Student: The target is a DUF2190 family protein from Bradyrhizobium, possibly a single domain of it: MAALSNLVNITARLADISAASTAYVASPVTGKLYSASSCLQGGITGSDCTWSMTINGVAVANSTVTVTASGSAAGDVDSIDFGQFDPPLVNKGDTLGFVSAGESSTTAAAQFSAVVRV

The starting minibinder is: SRRAEYLKRLIREARSLEELFRIINRIKNNYPGYPGSSKALRAYTKERRRWRGGEISLAEALRNIARAYREYYGNEDVDELADLLAEQVERLQ

Co-folded model of the target and the binder:
């Protein structure tokens, strides 16, 4: 048995990443926020969308991700990293927020993932 | 920088062209707001569309995006990352 650290994947879903909205999920663990990603469930058109993260309503620095609209399709992943240079602490029970911002004329659901290292 | 060294390690350790594509996506999100970033982003979007439309291979798309990042971004870290990524495309192809 050789477990050096555990990575816990925490997921949330937005019904419409192309509008201003937030998905919330509680962290089941205490650890460092290593990365986050969005996965489109359908293509978006018009303007690009963005999302960013919060922990208990407090913005995570440098967490804004652009989801490009042109040529987008279901399965598209946009990722950002925190892990090797300044991962914020997440405590068990903290609320993670995935905050979308968009004013495009399209709707598409997105699945979000945050990876916490215990 | 520590961010650049981390991303270089990801590029060196990549075992597939698909992993390299995920890394080039990470570069755009880790280096926002530079003067040429919007032009680089448009090139990323164009080449992704061409690859998905069957016009070009994934390797060719990655070469084109790396070239655009090298040419347009105006950031020394991105220059180095683009050069390394292009080298790694040739190794994994």
């Amino acid at each position: 048995m050789a477990a050096l650290s555990n990575l816990v994947n925490i997921t949330a879903r937005l019904a419409d990443i192309s509008a201003a909205s937030t998905a919330y999920v509680a962290s089941p663990v205490t650890g460092k926020l290593y990365s986050a990603s969005s996965c489109l469930q359908g293509g978006i058109t018009g303007s690009d969308c963005t999302w960013s993260m919060t922990i208990n309503g407090v913005a995570v620095a440098n967490s804004t991700v652009t989801v490009t609209a042109s040529g987008s399709a279901a399965g598209d992943v946009d990722s950002i990293d925190f892990g090797q240079f300044d991962p914020p602490l997440v405590n068990k029970g903290d609320t993670l927020g995935f905050v979308s911002a968009g004013e495009s004329s399209t709707t598409a659901a997105a699945q979000f993932s945050a990876v916490v290292r215990v | 920088s520590r961010r650049a060294e981390y991303l270089k390690r990801l590029i060196r350790e990549a075992r597939s062209l698909e992993e390299l594509f995920r890394i080039i996506n990470r570069i755009k999100n880790n280096y926002p707001g530079y003067p040429g970033s919007s032009k680089a982003l448009r090139a990323y979007t164009k080449e992704r569309r061409r690859w998905r439309g069957g016009e070009i291979s994934l390797a060719e798309a990655l070469r084109n995006i790396a070239r655009a990042y090298r040419e347009y971004y105006g950031n020394e870290d991105v220059d180095e990352l683009a050069d390394l990524l292009a080298e790694q495309v040739e190794r994994l192809q």

Where is the site?

Tutor: It centers on the target's strand from Asp76 to Asp81, with Tyr34, Val65 and Thr66, also in strands, and loop residues Thr64, Thr68, Ser70 to Ala73, Gln84 and Phe85. Every structure and effect on binding here comes from computation, not experiment. The starting binder has no reliably predicted position on the target.

Student: Do the first round's swaps, Arg3Met and Leu41Ile, undermine that start?

Tutor: No, they improve greatly on it in the prediction and give us the current lead. The binder now settles into place, with Met3 in helix 1 against target Gln84 and Ile41 in helix 3 grazing target Thr68. Neither swap can be credited separately.

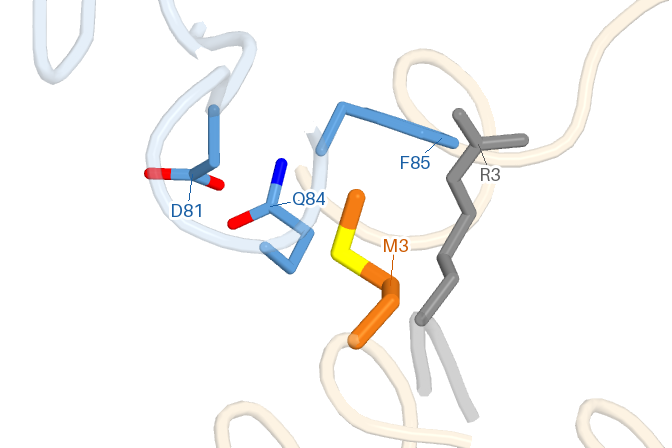
Arg3Met near target Asp81, Gln84 and Phe85, with the old side chain gray, the new one orange and target residues blue. Only one of the repeated predictions is pictured each time, with dashes for its possible hydrogen bonds; the description keeps to bonds found in a majority of the models.

Student: Are Arg49Ala and Arg70Lys bad news for binding?

Tutor: No, they are predicted good news, and both stay. Arg49 in helix 3 hydrogen-bonds to target Ser70 and lies against Gly71, whereas alanine only brushes them. Binder position 70, in helix 4, makes no lasting contact either way. Binder Thr45 gains a hydrogen bond to target Thr68, so a smaller neighbor may let helix 3 sit better.

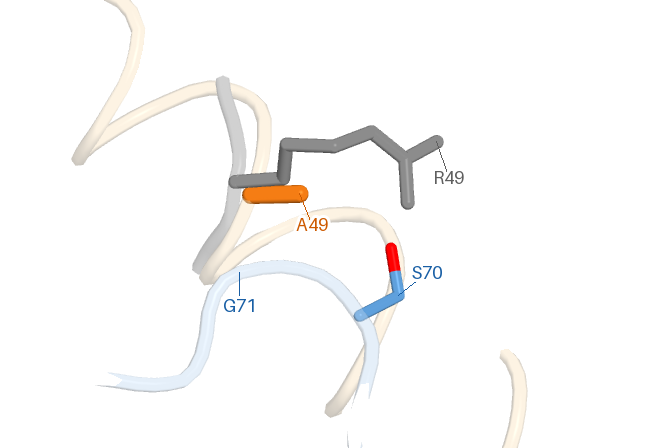
Arg49Ala beside target Ser70 and Gly71.

Student: Tell me plainly whether Asn30Arg with Ala49Phe helps or harms.

Tutor: It harms predicted binding severely, so we drop it. Asn30 in helix 2 rests on target Ile80 and hydrogen-bonds to Asp81's backbone and side chain, while Ala49 skims the target's Ser70 loop. With the larger residues, no dependable placement emerges. Either could be crowding the surface.

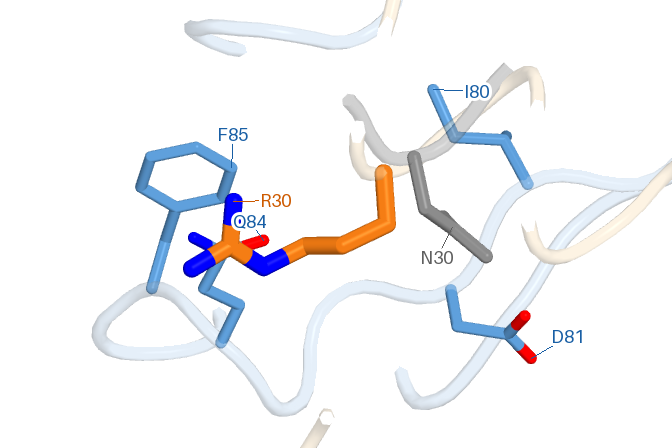
Asn30Arg, overlaid on the earlier pose, near target Ile80, Asp81, Gln84 and Phe85.

Student: Does Thr45Gly undermine what the current lead does well?

Tutor: No, the model says it builds on it, and we keep it. Threonine's hydrogen bond to target Thr68 goes, as does one from binder Arg48, but the glycine backbone bonds to target Ser70 and binder Tyr44 settles against Thr68. Glycine usually destabilizes helices, but here it may allow a closer approach.

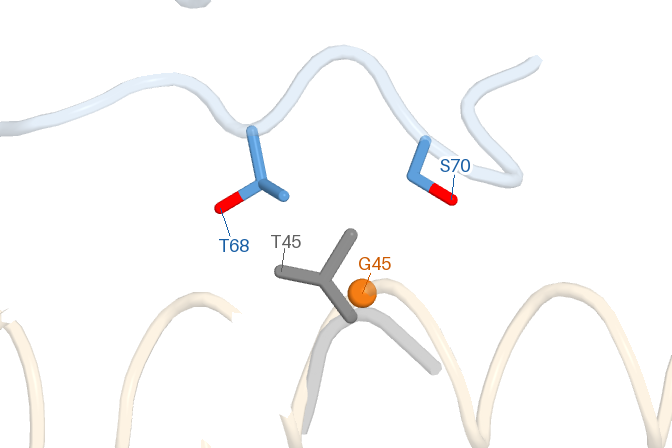
Thr45Gly beside target Thr68 and Ser70.

Student: Is Arg26Glu with Asn30Leu bad news?

Tutor: Yes, very bad in the prediction. Arg26 in helix 2 forms a salt bridge with target Asp81, and Asn30 hydrogen-bonds to the same residue. The variant has no trustworthy pose. Glutamate probably repels the aspartate, and leucine's side chain cannot hydrogen-bond, though their shares of the damage are unknown.

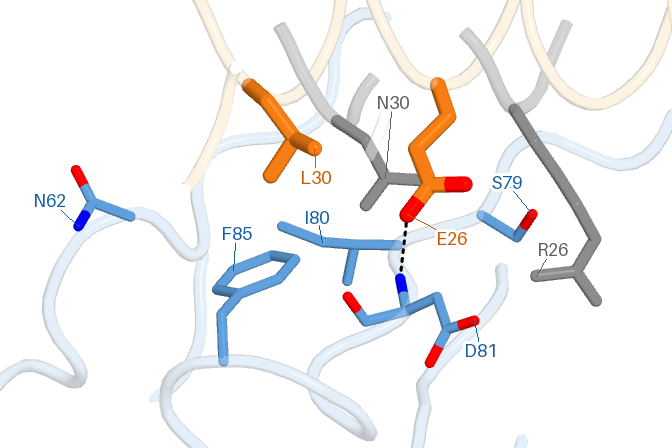
Arg26Glu and Asn30Leu near target Ser79, Ile80 and Asp81.

Student: Does Arg48Tyr help or harm?

Tutor: Neither, really, as computed, so arginine stays. From helix 3 it bonds to the target backbone at Thr68, Ser70 and Gly71 and forms a salt bridge with Asp76. Tyrosine instead lies against Gly71 and hydrogen-bonds to Asp76. New contacts elsewhere, including binder Asn29 with target Asp78, may offset the losses.

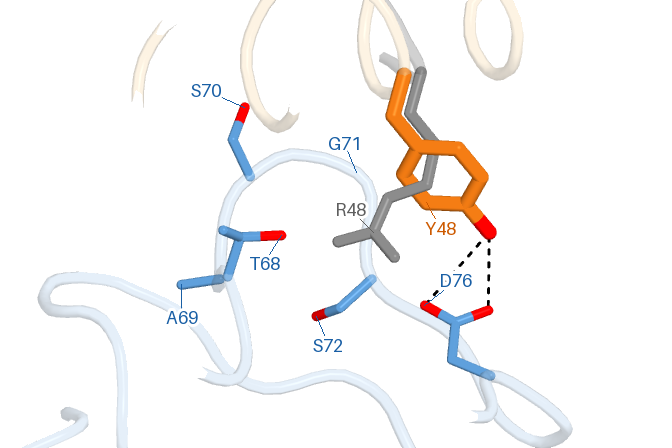
Arg48Tyr by target Thr68, Ser70, Gly71 and Asp76.

Student: Does Lys46Ile undermine the current lead?

Tutor: No, it is predicted to keep pace, and is not adopted. Either side chain at this helix 3 position scarcely reaches target Ser70, which may explain the indifference. Binder Asn25 adds a bond to target Val77's backbone without evident benefit.

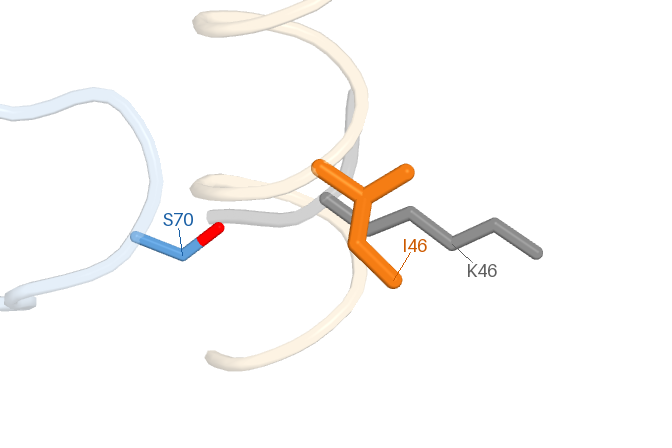
Lys46Ile near target Ser70.

Student: Is Arg48Lys bad news?

Tutor: No, expected binding improves, and lysine joins the current lead. It gives up arginine's backbone bonds but retains the salt bridge to target Asp76 and the contact with Gly71, and hydrogen-bonds to Thr68. Binder Ile41 also meets target Thr66. Perhaps the slimmer cation fits this loop more comfortably.

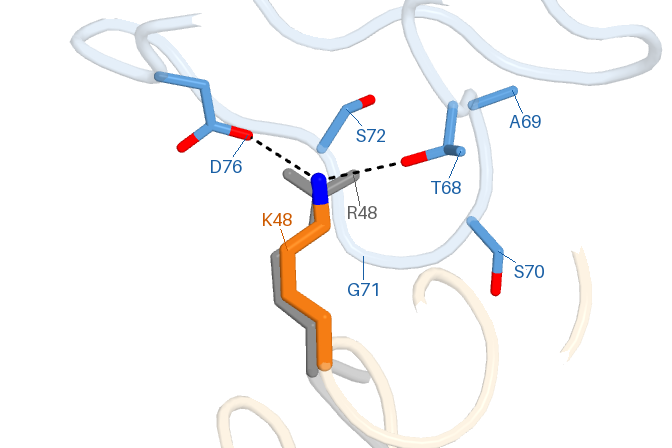
Arg48Lys by target Thr68, Gly71 and Asp76.

Student: Plainly, does Asn29Gln with Tyr44Phe help or harm?

Tutor: It does heavy harm in the model. Asn29 in helix 2 bonds to target Ser79's backbone, but the longer glutamine bonds to Thr66's instead. In helix 3, Phe44 hardly reaches target Thr68, where tyrosine rests. Binder Arg2, Met3 and Asn25 lose packing too, suggesting a wider disturbance that we cannot pin on one swap.

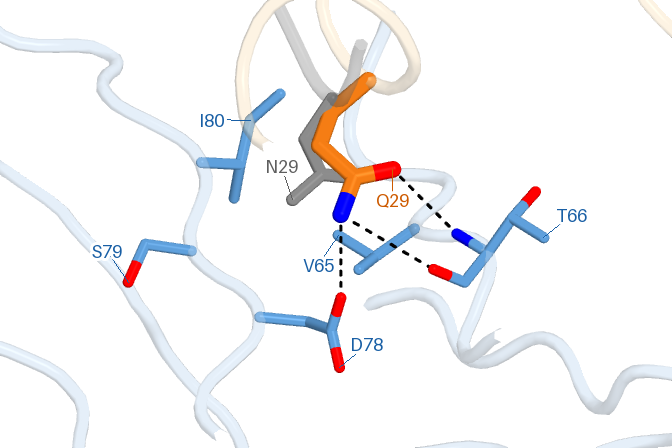
Asn29Gln among target Val65, Thr66, Ser79 and Ile80.

Student: Do Pro32Gly and Glu60Gln undermine the current lead?

Tutor: No, they build on it, by prediction, and both carry forward. Pro32, in a binder loop, just grazes target Thr64. Glycine makes no persistent contact, nor does either residue at position 60 in helix 4. The contacts don't explain this gain.

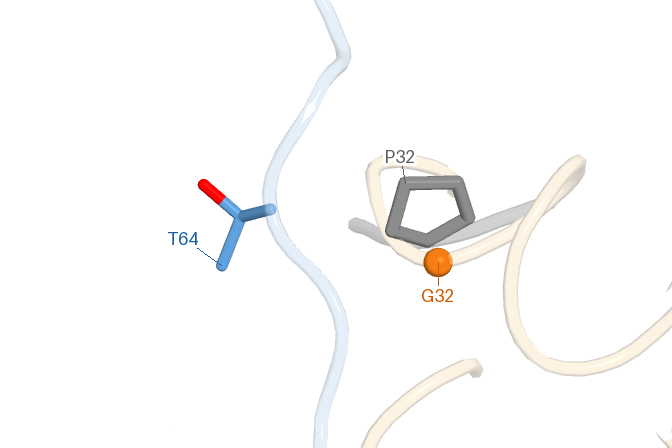
Pro32Gly near target Thr64.

Student: Is Arg26Gln bad news?

Tutor: Yes, modelled binding weakens, so arginine remains. Neutral glutamine loses the salt bridge to target Asp81 and only skims that residue and Ser79. Binder Tyr6 also loses its packing on Asp81, and Asn30 a hydrogen bond to it. Arginine's charge and reach seem to organize this patch.

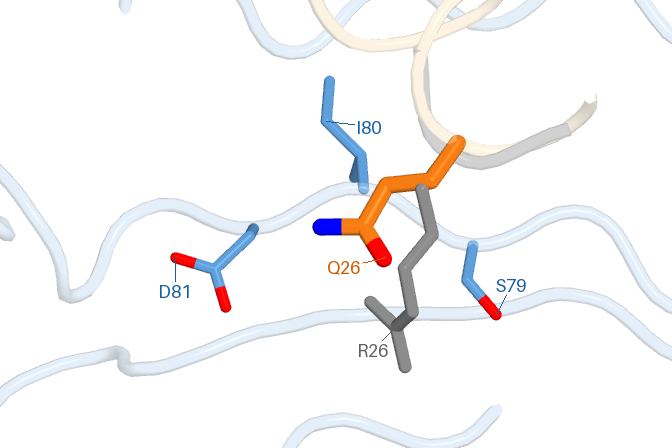
Arg26Gln beside target Ser79 and Asp81.

Student: Does Asn25Arg help or harm?

Tutor: The prediction is harm. Asn25 in helix 2 hydrogen-bonds to target Asp78 and Ser79's backbone. Arginine bonds to Val77's backbone instead and lies against Asp78 without a salt bridge, while binder Lys48 loses its bridge to target Asp76. A nearby acid evidently doesn't guarantee a useful charge pair.

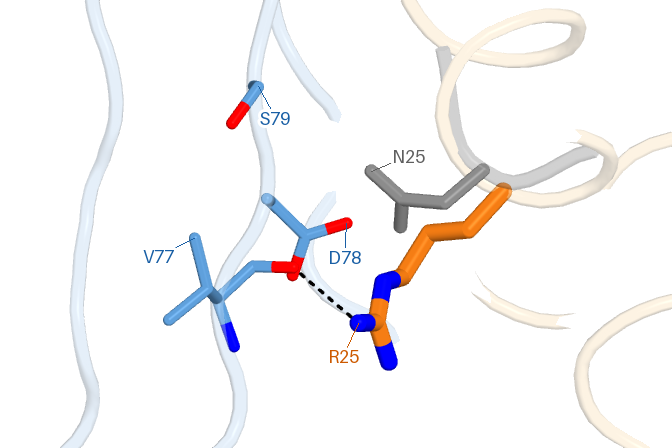
Asn25Arg along target Val77, Asp78 and Ser79.

Student: Does Arg26His with Asn30Tyr undermine the current lead?

Tutor: Yes, severely, as computed. Histidine touches target Ile80 and Asp81 but forms no salt bridge, and tyrosine keeps none of Asn30's contacts. Binder Tyr6 gains a hydrogen bond to Asp81, apparently too little to compensate. Asn30 is only ever changed alongside another residue, so its own importance is an inference.

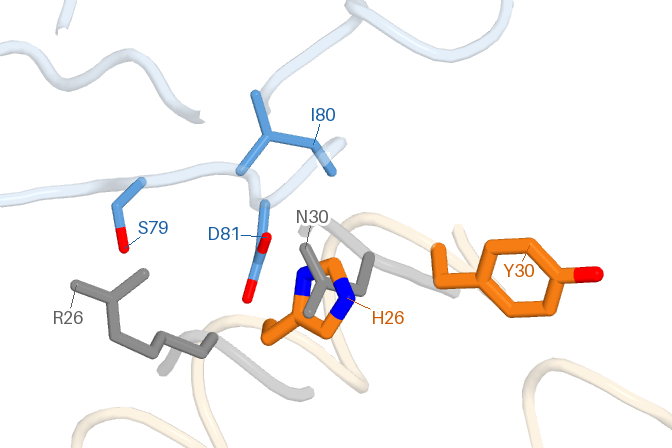
Arg26His and Asn30Tyr near target Ser79, Ile80 and Asp81.

Student: Is Gly45Asn bad news?

Tutor: Yes, predicted binding falls sharply. Glycine sits lightly by target Thr68 and Ser70, while asparagine presses on Thr68 and hydrogen-bonds to the target's Asp48. Threonine also does worse than glycine despite a hydrogen bond, so room probably matters more here.

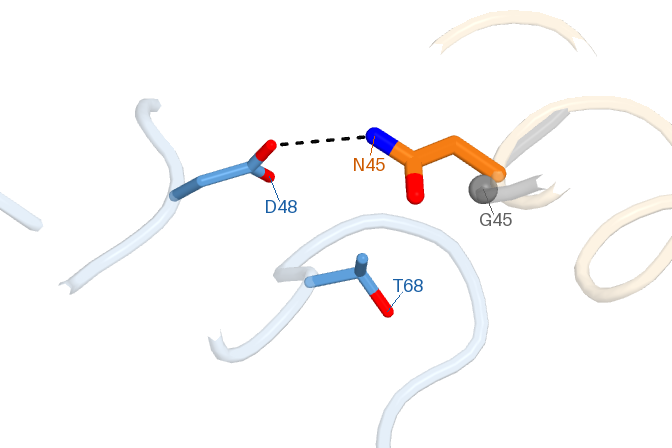
Gly45Asn near target Asp48 and Thr68.

Student: Tell me whether Lys48Tyr with Ala49Val helps or harms.

Tutor: It greatly harms expected binding. Lys48 holds target Thr68 and Asp76, and Ala49 rests on Ser70, but the variant finds no reliable placement. Tyrosine is tolerated in the earlier round, which casts suspicion on branched valine, though the background differs and lysine is lost too.

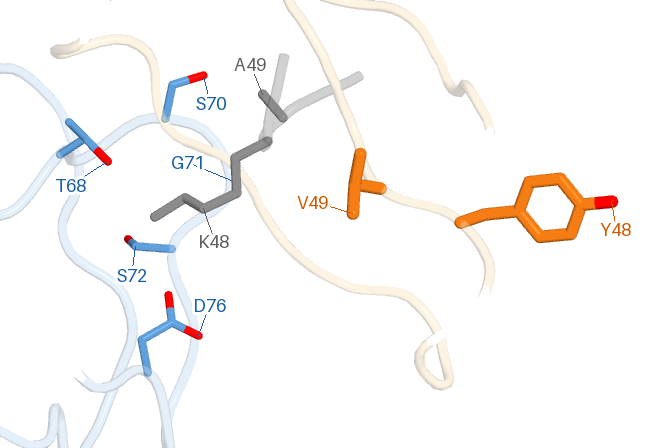
Lys48Tyr and Ala49Val, overlaid on the earlier pose, by target Thr68, Ser70, Gly71 and Asp76.

Student: Does Lys28Thr undermine the current lead?

Tutor: Yes, the predicted loss is large. From helix 2, Lys28 links target Thr66's backbone, by a hydrogen bond, with Asp78, by a salt bridge. Short, neutral threonine does neither. The binder shifts, leaving Thr28 against target Ala15, which suggests lysine helps fix the pose.

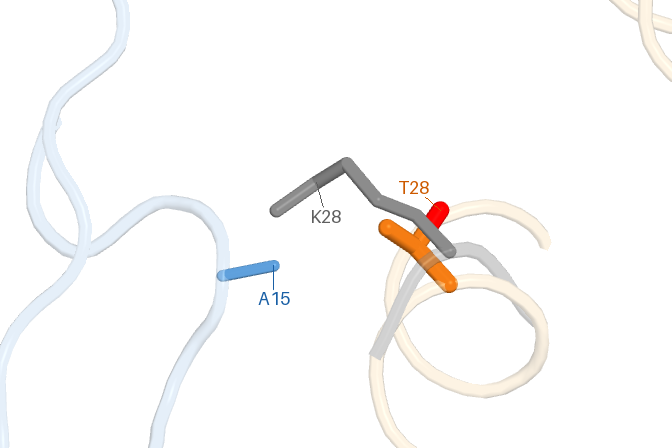
Lys28Thr near target Ala15, with the old binder overlaid on the new pose.

Student: Which design is best overall?

Tutor: The one with Arg3Met, Pro32Gly, Leu41Ile, Thr45Gly, Arg48Lys, Arg49Ala, Glu60Gln and Arg70Lys. It has a confidently modelled interface and is predicted to bind far better than the start: SRMAEYLKRLIREARSLEELFRIINRIKNNYGGYPGSSKAIRAYGKEKARWRGGEISLAQALRNIARAYKEYYGNEDVDELADLLAEQVERLQ

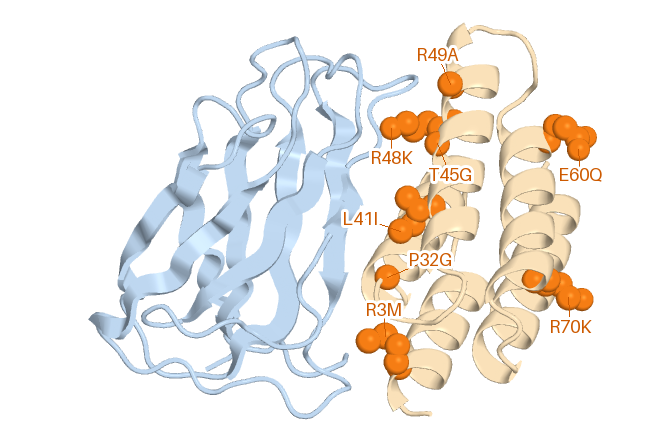
The final complex, with the target pale blue, the binder pale orange and side chains that differ from the start as orange spheres.

Student: So what does this target want?

Tutor: The predictions favor a positive partner for each of three target aspartates: binder Arg26 for Asp81, Lys28 for Asp78, and Lys48, joined by Arg52, for Asp76. They favor short amides, binder Asn25, Asn29 and Asn30, hydrogen-bonding along that strand, including to its backbone.

On one flank, binder Arg2, Met3 and Tyr6 pack around target Gln84. On the other, binder Ile41 and Tyr44 cover target Thr66 and Thr68, while tiny Gly45 and Ala49 appear to leave room for the target's Ser70 loop.

The predictions argue against losing the charge at binder positions 26 or 28, putting arginine at 25, or adding a side chain at 45. From paired swaps only, they also discourage replacing asparagines 29 and 30 or enlarging Ala49.